Student: The target is a ComF family protein from an Acidimicrobiia bacterium, possibly just one domain of it.

Target sequence: MVGGALVVRGAFAHIGMAKRLVHDLKYRGLVGRVTALAPTMATNLPADAAVLVPVPRSVVRRLQLGIDPGLELALAVSGLTGLPVGRDLAPPLWRARHAGKGRDRRAPVRFTARRPSRSGTVIVDDVVTTGATLVAAHRALGPGVIGAITATSAGV

Starting minibinder: SLDEEELRSFAVIMLSYIAGKYSEKQVKSGSSLDPSVADLIIEHKEQFENGSKEEKKEFVKVVVKYLRKKGSPKEKKIAEEQKKIVMKAINQ

The predicted pose of the binder on its target:
């Protein structure tokens, strides 16, 4: 079936310590912060989860910061659950144009899938806000996607 | 997501491709590249060309900085050579 609602589960509200941990991972490259986030993320997995697919950061951001938060979180959840990590989404070249300028203005996010989605695909990312990034990831991956997990949720 | 090796290969090949050192055919035939990474490089050159002058300069600076830290001696040399070519073209 084309379309359908994407079930998204954030492990923590995007405030306080959880926000700080995500910030440290995203901007300071403190990969060890995943140990505080990943266990609760893992408890949010649907029972039929079979593969974890991280949302990639843009190539520019990855080259600047040396890490990809979605990948690191997916690897940590994989270590706890035994589920494989699929690098099924190709990163965009740069951040969405006009992202972060003004409260609500953002360029559309688009992803390309490196391979067709497998049944039981769960999307992994660090923060959900509007859900636009996760919807774009779902669109690119296709019908094998059964849900998404994030470390934090802001206003979802 | 790209793994570490894919990212480094992307950086070197993308910069050289933007500099005009490779044809599209040569990018696709690269012996160590996953075909999906080669397709990404080709798509991203188009995205690069459609970028603002500021975006293009940022990409080049970021790639060169990355290769100075993570590249082999050969890759570092390539980065410096291609930086000159690409920055000259951007500033025209």
């Amino acid at each position: 079936m084309v379309g359908g609602a994407l079930v998204v589960r954030g492990a923590f509200a995007h405030i306080g310590m959880a926000k700080r941990l995500v910030h440290d991972l995203k901007y300071r490259g403190l990969v060890g912060r995943v140990t505080a986030l990943a266990p609760t993320m893992a408890t949010n997995l649907p029972a039929d989860a079979a593969v974890l697919v991280p949302v990639p950061r843009s190539v520019v951001r990855r080259l600047q910061l040396g890490i990809d938060p979605g990948l690191e979180l997916a690897l940590a959840v994989s270590g706890l659950t035994g589920l494989p990590v699929g690098r099924d989404l190709a990163p965009p070249l740069w951040r969405a144009r006009h992202a972060g300028k003004g409260r609500d203005r953002r360029a559309p996010v688009r992803f390309t899938a490196r391979r067709p989605s497998r049944s039981g695909t769960v999307i992994v990312d660090d923060v959900v806000t509007t859900g636009a990034t996760l919807v774009a990831a779902h669109r690119a991956l296709g019908p094998g996607v059964i849900g998404a997990i994030t470390a934090t949720s802001a206003g979802v | 997501s790209l793994d570490e090796e894919e990212l480094r290969s992307f950086a070197v090949i993308m910069l050289s491709y933007i500099a005009g050192k490779y044809s599209e055919k040569q990018v696709k035939s690269g012996s160590s590249l996953d075909p999906s990474v080669a397709d990404l490089i080709i798509e991203h050159k188009e995205q690069f060309e459609n970028g603002s002058k500021e975006e293009k300069k940022e990409f080049v600076k970021v790639v060169v900085k990355y290769l100075r830290k993570k590249g082999s001696p050969k890759e570092k040399k390539i980065a410096e050579e291609q930086k000159k070519i690409v920055m000259k073209a951007i500033n025209q």

All structures and binding changes here are computed predictions, not experimental observations.

Does the binder's Leu40Asp/His44Gln/Glu58Lys variant represent a predicted improvement in binding?

Tutor: Yes, an improvement, and it becomes the parent sequence. In helix 3, Leu40 lay against the target's Ala90 and Pro91; Asp40 keeps the Ala90 contact and adds a salt bridge to the target's Arg114. Gln44 retains histidine's hydrogen bond to the target's Pro91 backbone but not the one to Leu93. In helix 4, Lys58 gives up a hydrogen bond to the target's Gln64. The new charge pair plausibly helps, though no change is tested alone.

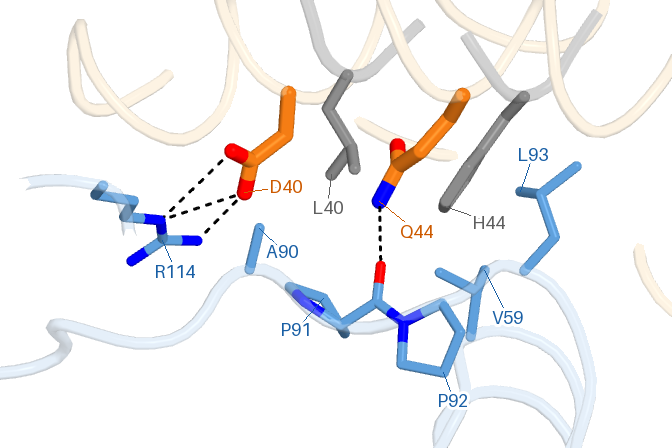
His44Gln and Leu40Asp near the target's Pro91, Leu93 and Arg114, with old side chains gray, new ones orange and target residues blue. Each close-up shows one of several predicted models, with close polar atoms joined by dashes; the text goes by what most predictions agree on, which may be fewer bonds.

Student: Is Glu6His/Glu54Ile predicted to improve on the parent sequence?

Tutor: No, they are roughly equal, so the parent stays. Glu6, in helix 1, loses its salt bridge to the target's Arg87, which suggests that pairing is dispensable. Position 54 makes no lasting contact either way.

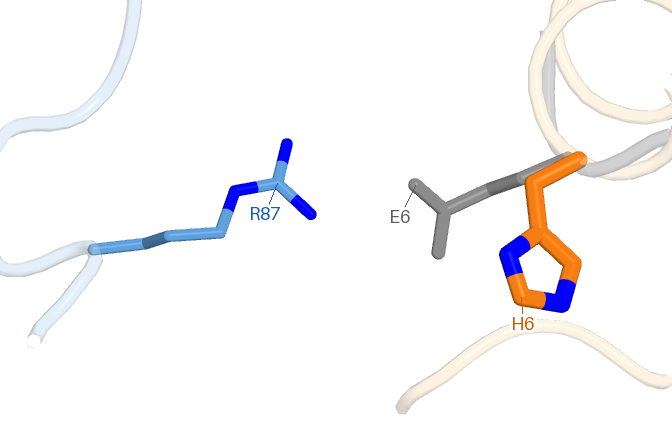
Glu6His with the target's Arg87.

Student: Is Ser36Asn/Glu43Tyr/Glu55Gln a weaker or stronger partner in the predictions?

Tutor: Apparently neither, and it is set aside. Asn36 rests against the target's Arg114 as serine did, and Gln55 against its Trp94 as glutamate did. Tyr43 hydrogen-bonds to the target's Thr112, which Glu43 only grazed, without a net benefit.

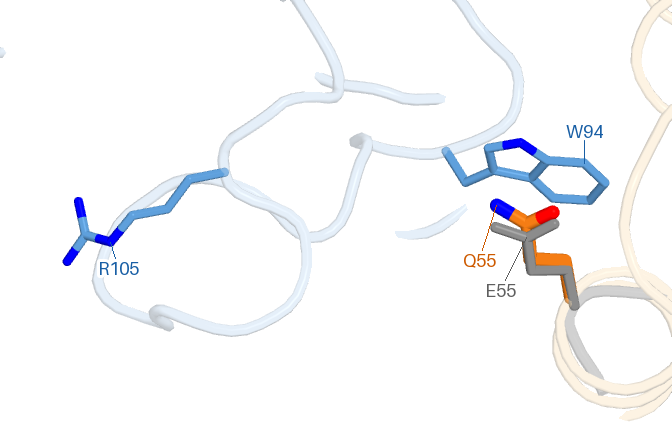
Glu55Gln with the target's Trp94 and Arg105.

Student: Is the binder expected to bind better with Glu6Gln/Ser36Asp/Phe48Trp?

Tutor: Yes, better, and this is the new parent sequence. Asp36 stays against the target's Arg114 and adds a salt bridge to Arg115, so helix 3 now offers two acids to neighboring arginines. Trp48 keeps phenylalanine's contact with the target's Trp94 but leaves Leu93, and the binder's Gln47 gains a backbone hydrogen bond with Trp94. Gln6 drops the bridge to the target's Arg87. Either the added acid or the larger ring could explain the gain.

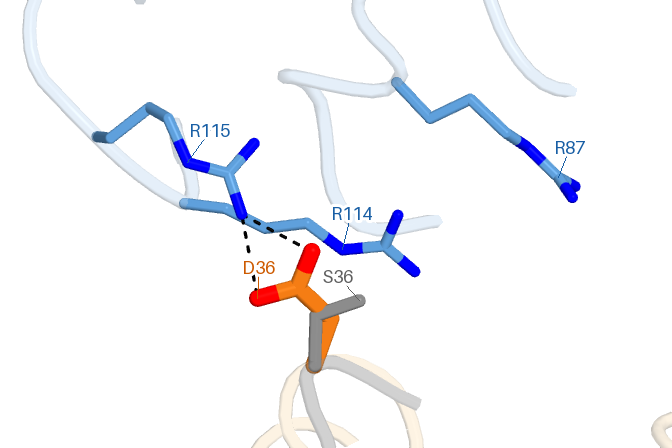
Ser36Asp with the target's Arg87, Arg114 and Arg115.

Student: Does Asp40Leu/Lys83Glu improve predicted recognition of the target?

Tutor: No, recognition worsens, so we keep the parent. Leucine touches the target's Pro91 but cannot pair with Arg114. Position 83, in helix 5, has no stable contact before or after, so the lost salt bridge is the likelier cause.

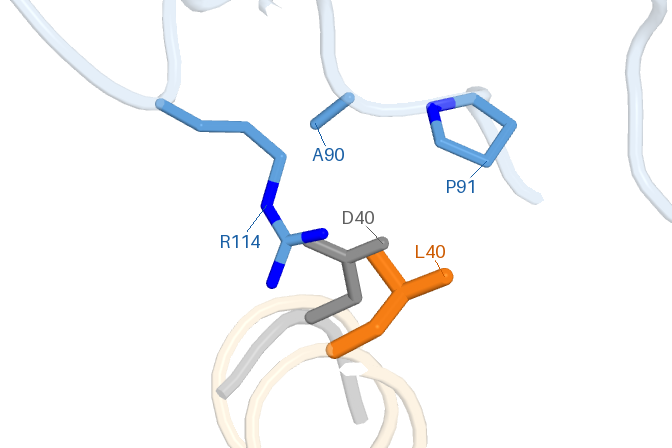
Asp40Leu with the target's Ala90, Pro91 and Arg114.

Student: Does Asp40Leu/Gln47Asn/Gly51Val represent an improvement in modelled binding?

Tutor: No, a large regression, and it is discarded. No reliable binding arrangement emerges, so the new contacts are unknown. In the parent, Asp40 pairs with the target's Arg114, and Gln47 hydrogen-bonds to the backbone of its Leu93 and Trp94. Gly51 sits in a binder loop, where a branched valine might strain the turn, but that is conjecture.

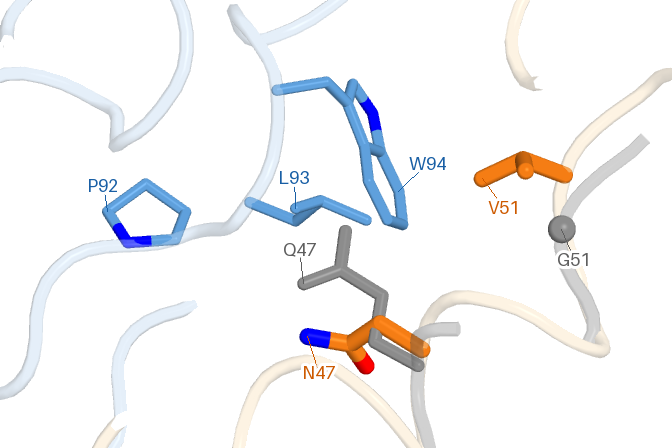
Gln47Asn and Gly51Val with the target's Pro92, Leu93 and Trp94.

Student: Is Phe10Ile/Gln44Ser/Phe59Ile predicted to improve on the parent?

Tutor: No, it is a big step backward, and the parent stands. The binder's Phe59, in helix 4, spanned the target's Val59, Val60, Leu93 and Trp94; isoleucine reaches only Val60 and Trp94. Ile10 hardly meets the target's Val59, where Phe10 rested, and Ser44 loses the bond to its Pro91 backbone. The binder shifts, and its Asp36 parts from the target's Arg115. Shrinking all three side chains probably leaves the interface underfilled.

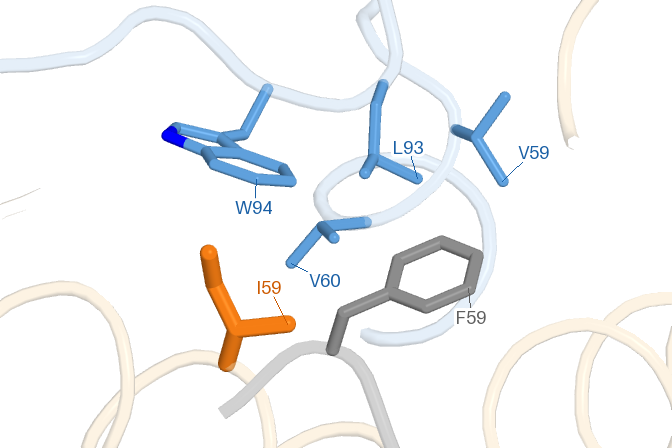
Phe59Ile with the target's Val59, Val60, Leu93 and Trp94.

Student: Is Leu7Val/Tyr66Asn computed to be a weaker or stronger partner?

Tutor: Neither, it appears, so the parent is unchanged. Val7, in helix 1, contacts the target's Arg62 and Leu63 as leucine did. Asn66, in helix 4, keeps tyrosine's contact with Leu63 and adds a hydrogen bond to its backbone, perhaps offsetting the lost ring.

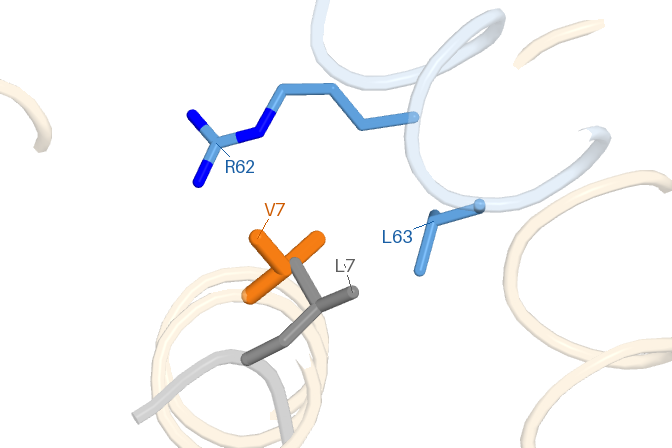
Leu7Val with the target's Arg62 and Leu63.

Student: Is binding predicted to be better with Leu7Met/Gln47Asn?

Tutor: No, about the same, and neither change is kept. Met7 preserves the contacts with the target's Arg62 and Leu63. The shorter Asn47 loses both backbone hydrogen bonds to the target's Leu93 and Trp94. Those bonds therefore seem optional, and Gln47Asn alone is unlikely to explain the earlier collapse.

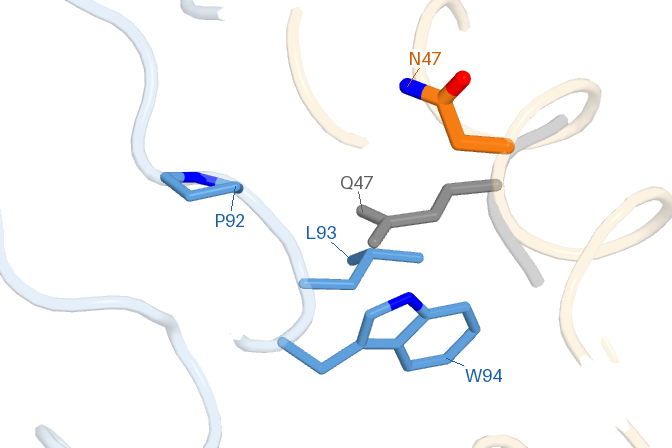
Gln47Asn with the target's Pro92, Leu93 and Trp94.

Student: Does Leu2Val/Glu43Ile/Val62Tyr confer improved recognition in the model?

Tutor: No, recognition is unaffected, and we stay with the parent. The binder's Tyr62, in helix 4, covers the target's Val60, Leu63 and Gln64 as valine did, and adds a hydrogen bond to Gln64 with no evident reward. Positions 2 and 43 are marginal contacts at most, before and after.

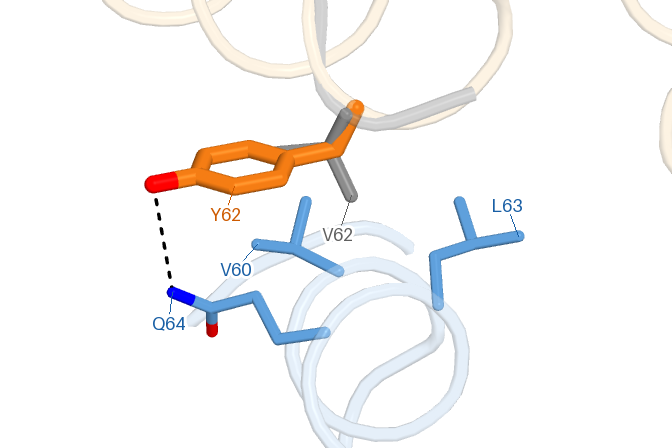
Val62Tyr with the target's Val60, Leu63 and Gln64.

Student: Does Leu7Gln/Val62His represent a predicted improvement?

Tutor: No, binding is modelled as neither better nor worse, so the parent remains. Gln7 trades packing against the target's Arg62 for a hydrogen bond to it. The binder's His62 keeps the target's Val60 and Gln64 but loses Leu63. Both positions seem to tolerate polar side chains.

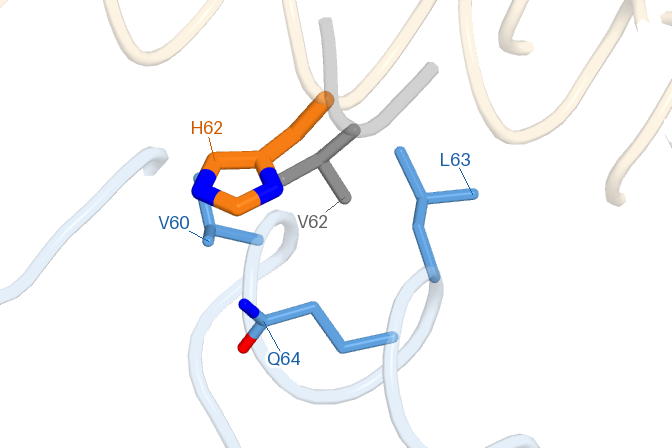
Val62His with the target's Val60, Leu63 and Gln64.

Student: Is Phe10Asn/Glu55Arg/Lys56Leu expected to improve on the parent?

Tutor: No, it falls far behind and is dropped. Asn10 loses phenylalanine's contact with the target's Val59. Arg55 loses glutamate's hydrogen bond and packing with the target's Trp94, and Leu56 lacks even lysine's faint touch there. Removing the ring and putting a positive charge near an arginine-rich surface could both hurt.

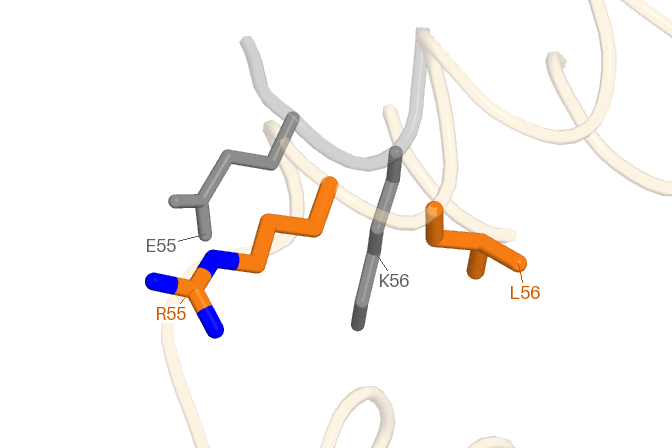
Glu55Arg and Lys56Leu, with the old binder laid onto the new pose and no target residue near enough to draw.

Student: Is Gln47Tyr/Glu55Val/Lys58Leu a weaker or stronger predicted partner?

Tutor: Apparently neither, so the parent carries on. Tyr47 lies along the target's Pro92, Leu93 and Trp94, keeping one of glutamine's backbone bonds. Val55 loses the hydrogen bond to Trp94 but still rests on it, and reaches the target's Ala99 and Asp104. Position 58 stays peripheral. An acid at 55 thus seems unnecessary.

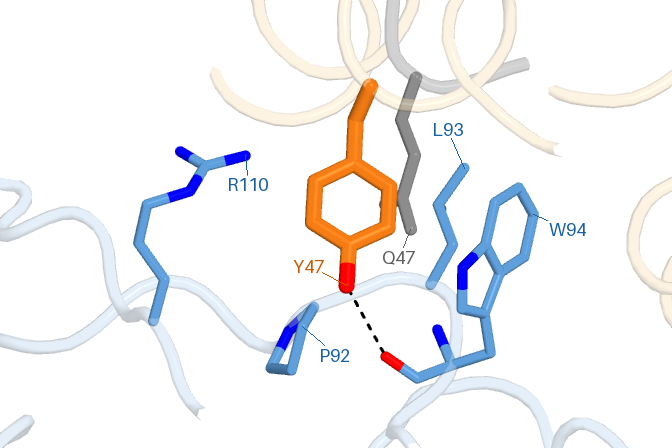
Gln47Tyr with the target's Pro92, Leu93, Trp94 and Arg110.

Student: Is the binder modelled to bind better with Asp40Tyr/Lys56Gly/Tyr66Pro?

Tutor: No, far worse, and it is rejected. There is no dependable pose to inspect. Tyrosine cannot replace Asp40's salt bridge to the target's Arg114. Glycine and proline both tend to destabilize helices, so they may disrupt helix 4, where Tyr66 met the target's Leu63.

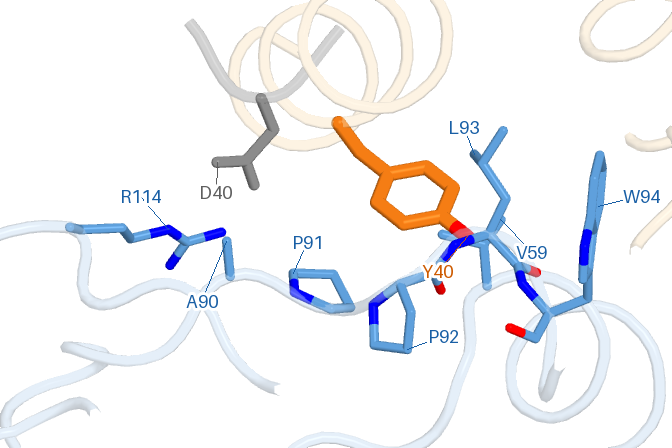
Asp40Tyr, with the variant laid onto the earlier design's pose, near the target's Ala90, Pro91 and Arg114.

Student: Does Asp40Leu/Glu43His/Phe59Tyr improve computed recognition?

Tutor: No, recognition worsens, and the parent is retained. The binder's Tyr59 keeps all of phenylalanine's contacts, and His43 gains a hydrogen bond to the target's Thr112. Leu40 sits against the target's Ala90 and Pro91 without the Arg114 salt bridge, again the main suspect.

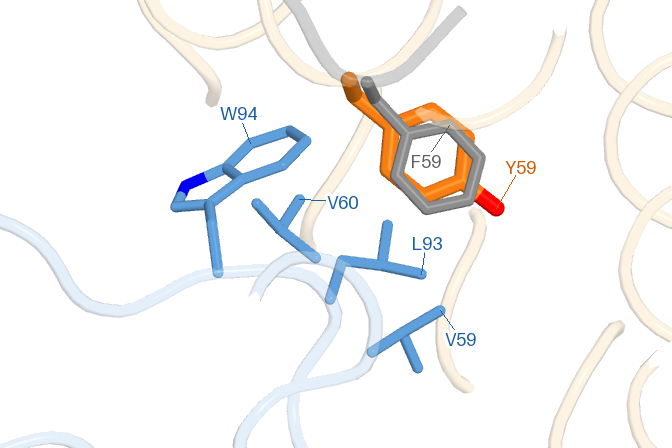
Phe59Tyr with the target's Val59, Val60, Leu93 and Trp94.

Student: Does Asp3Leu/Phe59Trp represent an improvement in predicted binding?

Tutor: No, it is neither better nor worse, and is not adopted. Leu3, in helix 1, exchanges salt bridges with the target's Arg62 and Arg87 for contact with its Leu71. The binder's Trp59 keeps only the target's Leu93 from phenylalanine's partners. The contacts do not explain why these losses are tolerated.

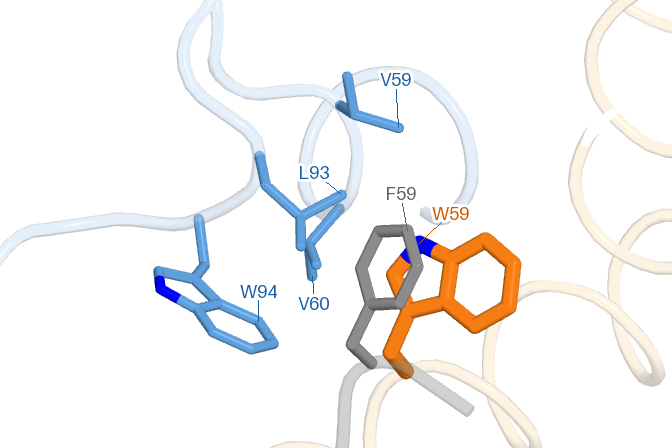
Phe59Trp with the target's Val59, Val60, Leu93 and Trp94.

Student: Is Leu7Trp/Ala89Glu predicted to improve on the parent?

Tutor: Yes, an improvement, and it becomes the parent sequence. Trp7 keeps leucine's contacts with the target's Arg62 and Leu63 and extends to Val59, while the binder's Glu4 gains a salt bridge to Arg62. Valine, methionine and glutamine brought no gain at position 7, so the broad ring may cover surface they miss. Position 89, in helix 5, has no persistent contact, though its added negative charge could contribute.

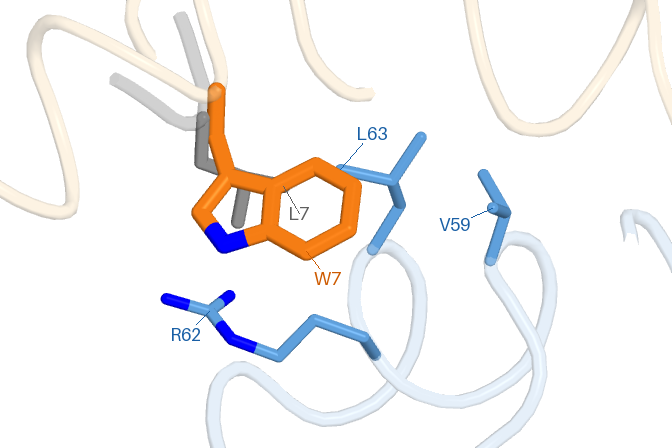
Leu7Trp with the target's Val59, Arg62 and Leu63.

Student: Which design is best overall?

Tutor: That one, which is predicted to bind far better than the start, with a confidently modelled interface. It carries Glu6Gln/Leu7Trp/Ser36Asp/Leu40Asp/His44Gln/Phe48Trp/Glu58Lys/Ala89Glu.

Final sequence: SLDEEQWRSFAVIMLSYIAGKYSEKQVKSGSSLDPDVADDIIEQKEQWENGSKEEKKKFVKVVVKYLRKKGSPKEKKIAEEQKKIVMKEINQ

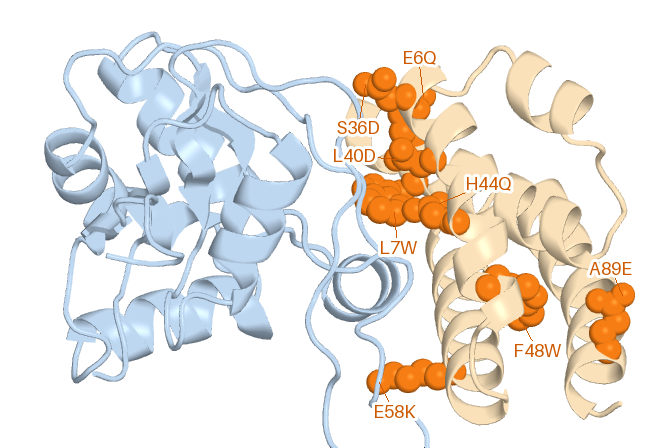
The final complex, with the target pale blue, the binder pale orange and side chains that differ from the start as orange spheres.

Student: What does this target want from a binder?

Tutor: The predictions favor aromatic cover for its hydrophobic patches and acids for its arginines, though changes always came in groups, so individual credit is inferred. The binder's Trp7, Phe10, Trp48 and Phe59 cover the target's helical Val59, Val60 and Leu63 and its loop residues Leu93 and Trp94. The binder's Asp40 and Asp36 pair with the target's Arg114 and Arg115, and Gln44 bonds to its Pro91 backbone. Asp40 has the best support, since every variant replacing it fares worse.

Binder positions 43, 47 and 62 accept varied side chains, and extra hydrogen bonds at 43 or 62 bring no evident gain. The predictions argue against losing the acid at 40 or the rings at 10 and 59 and, more tentatively, against serine at 44, valine at 51, arginine at 55, and glycine or proline within helix 4.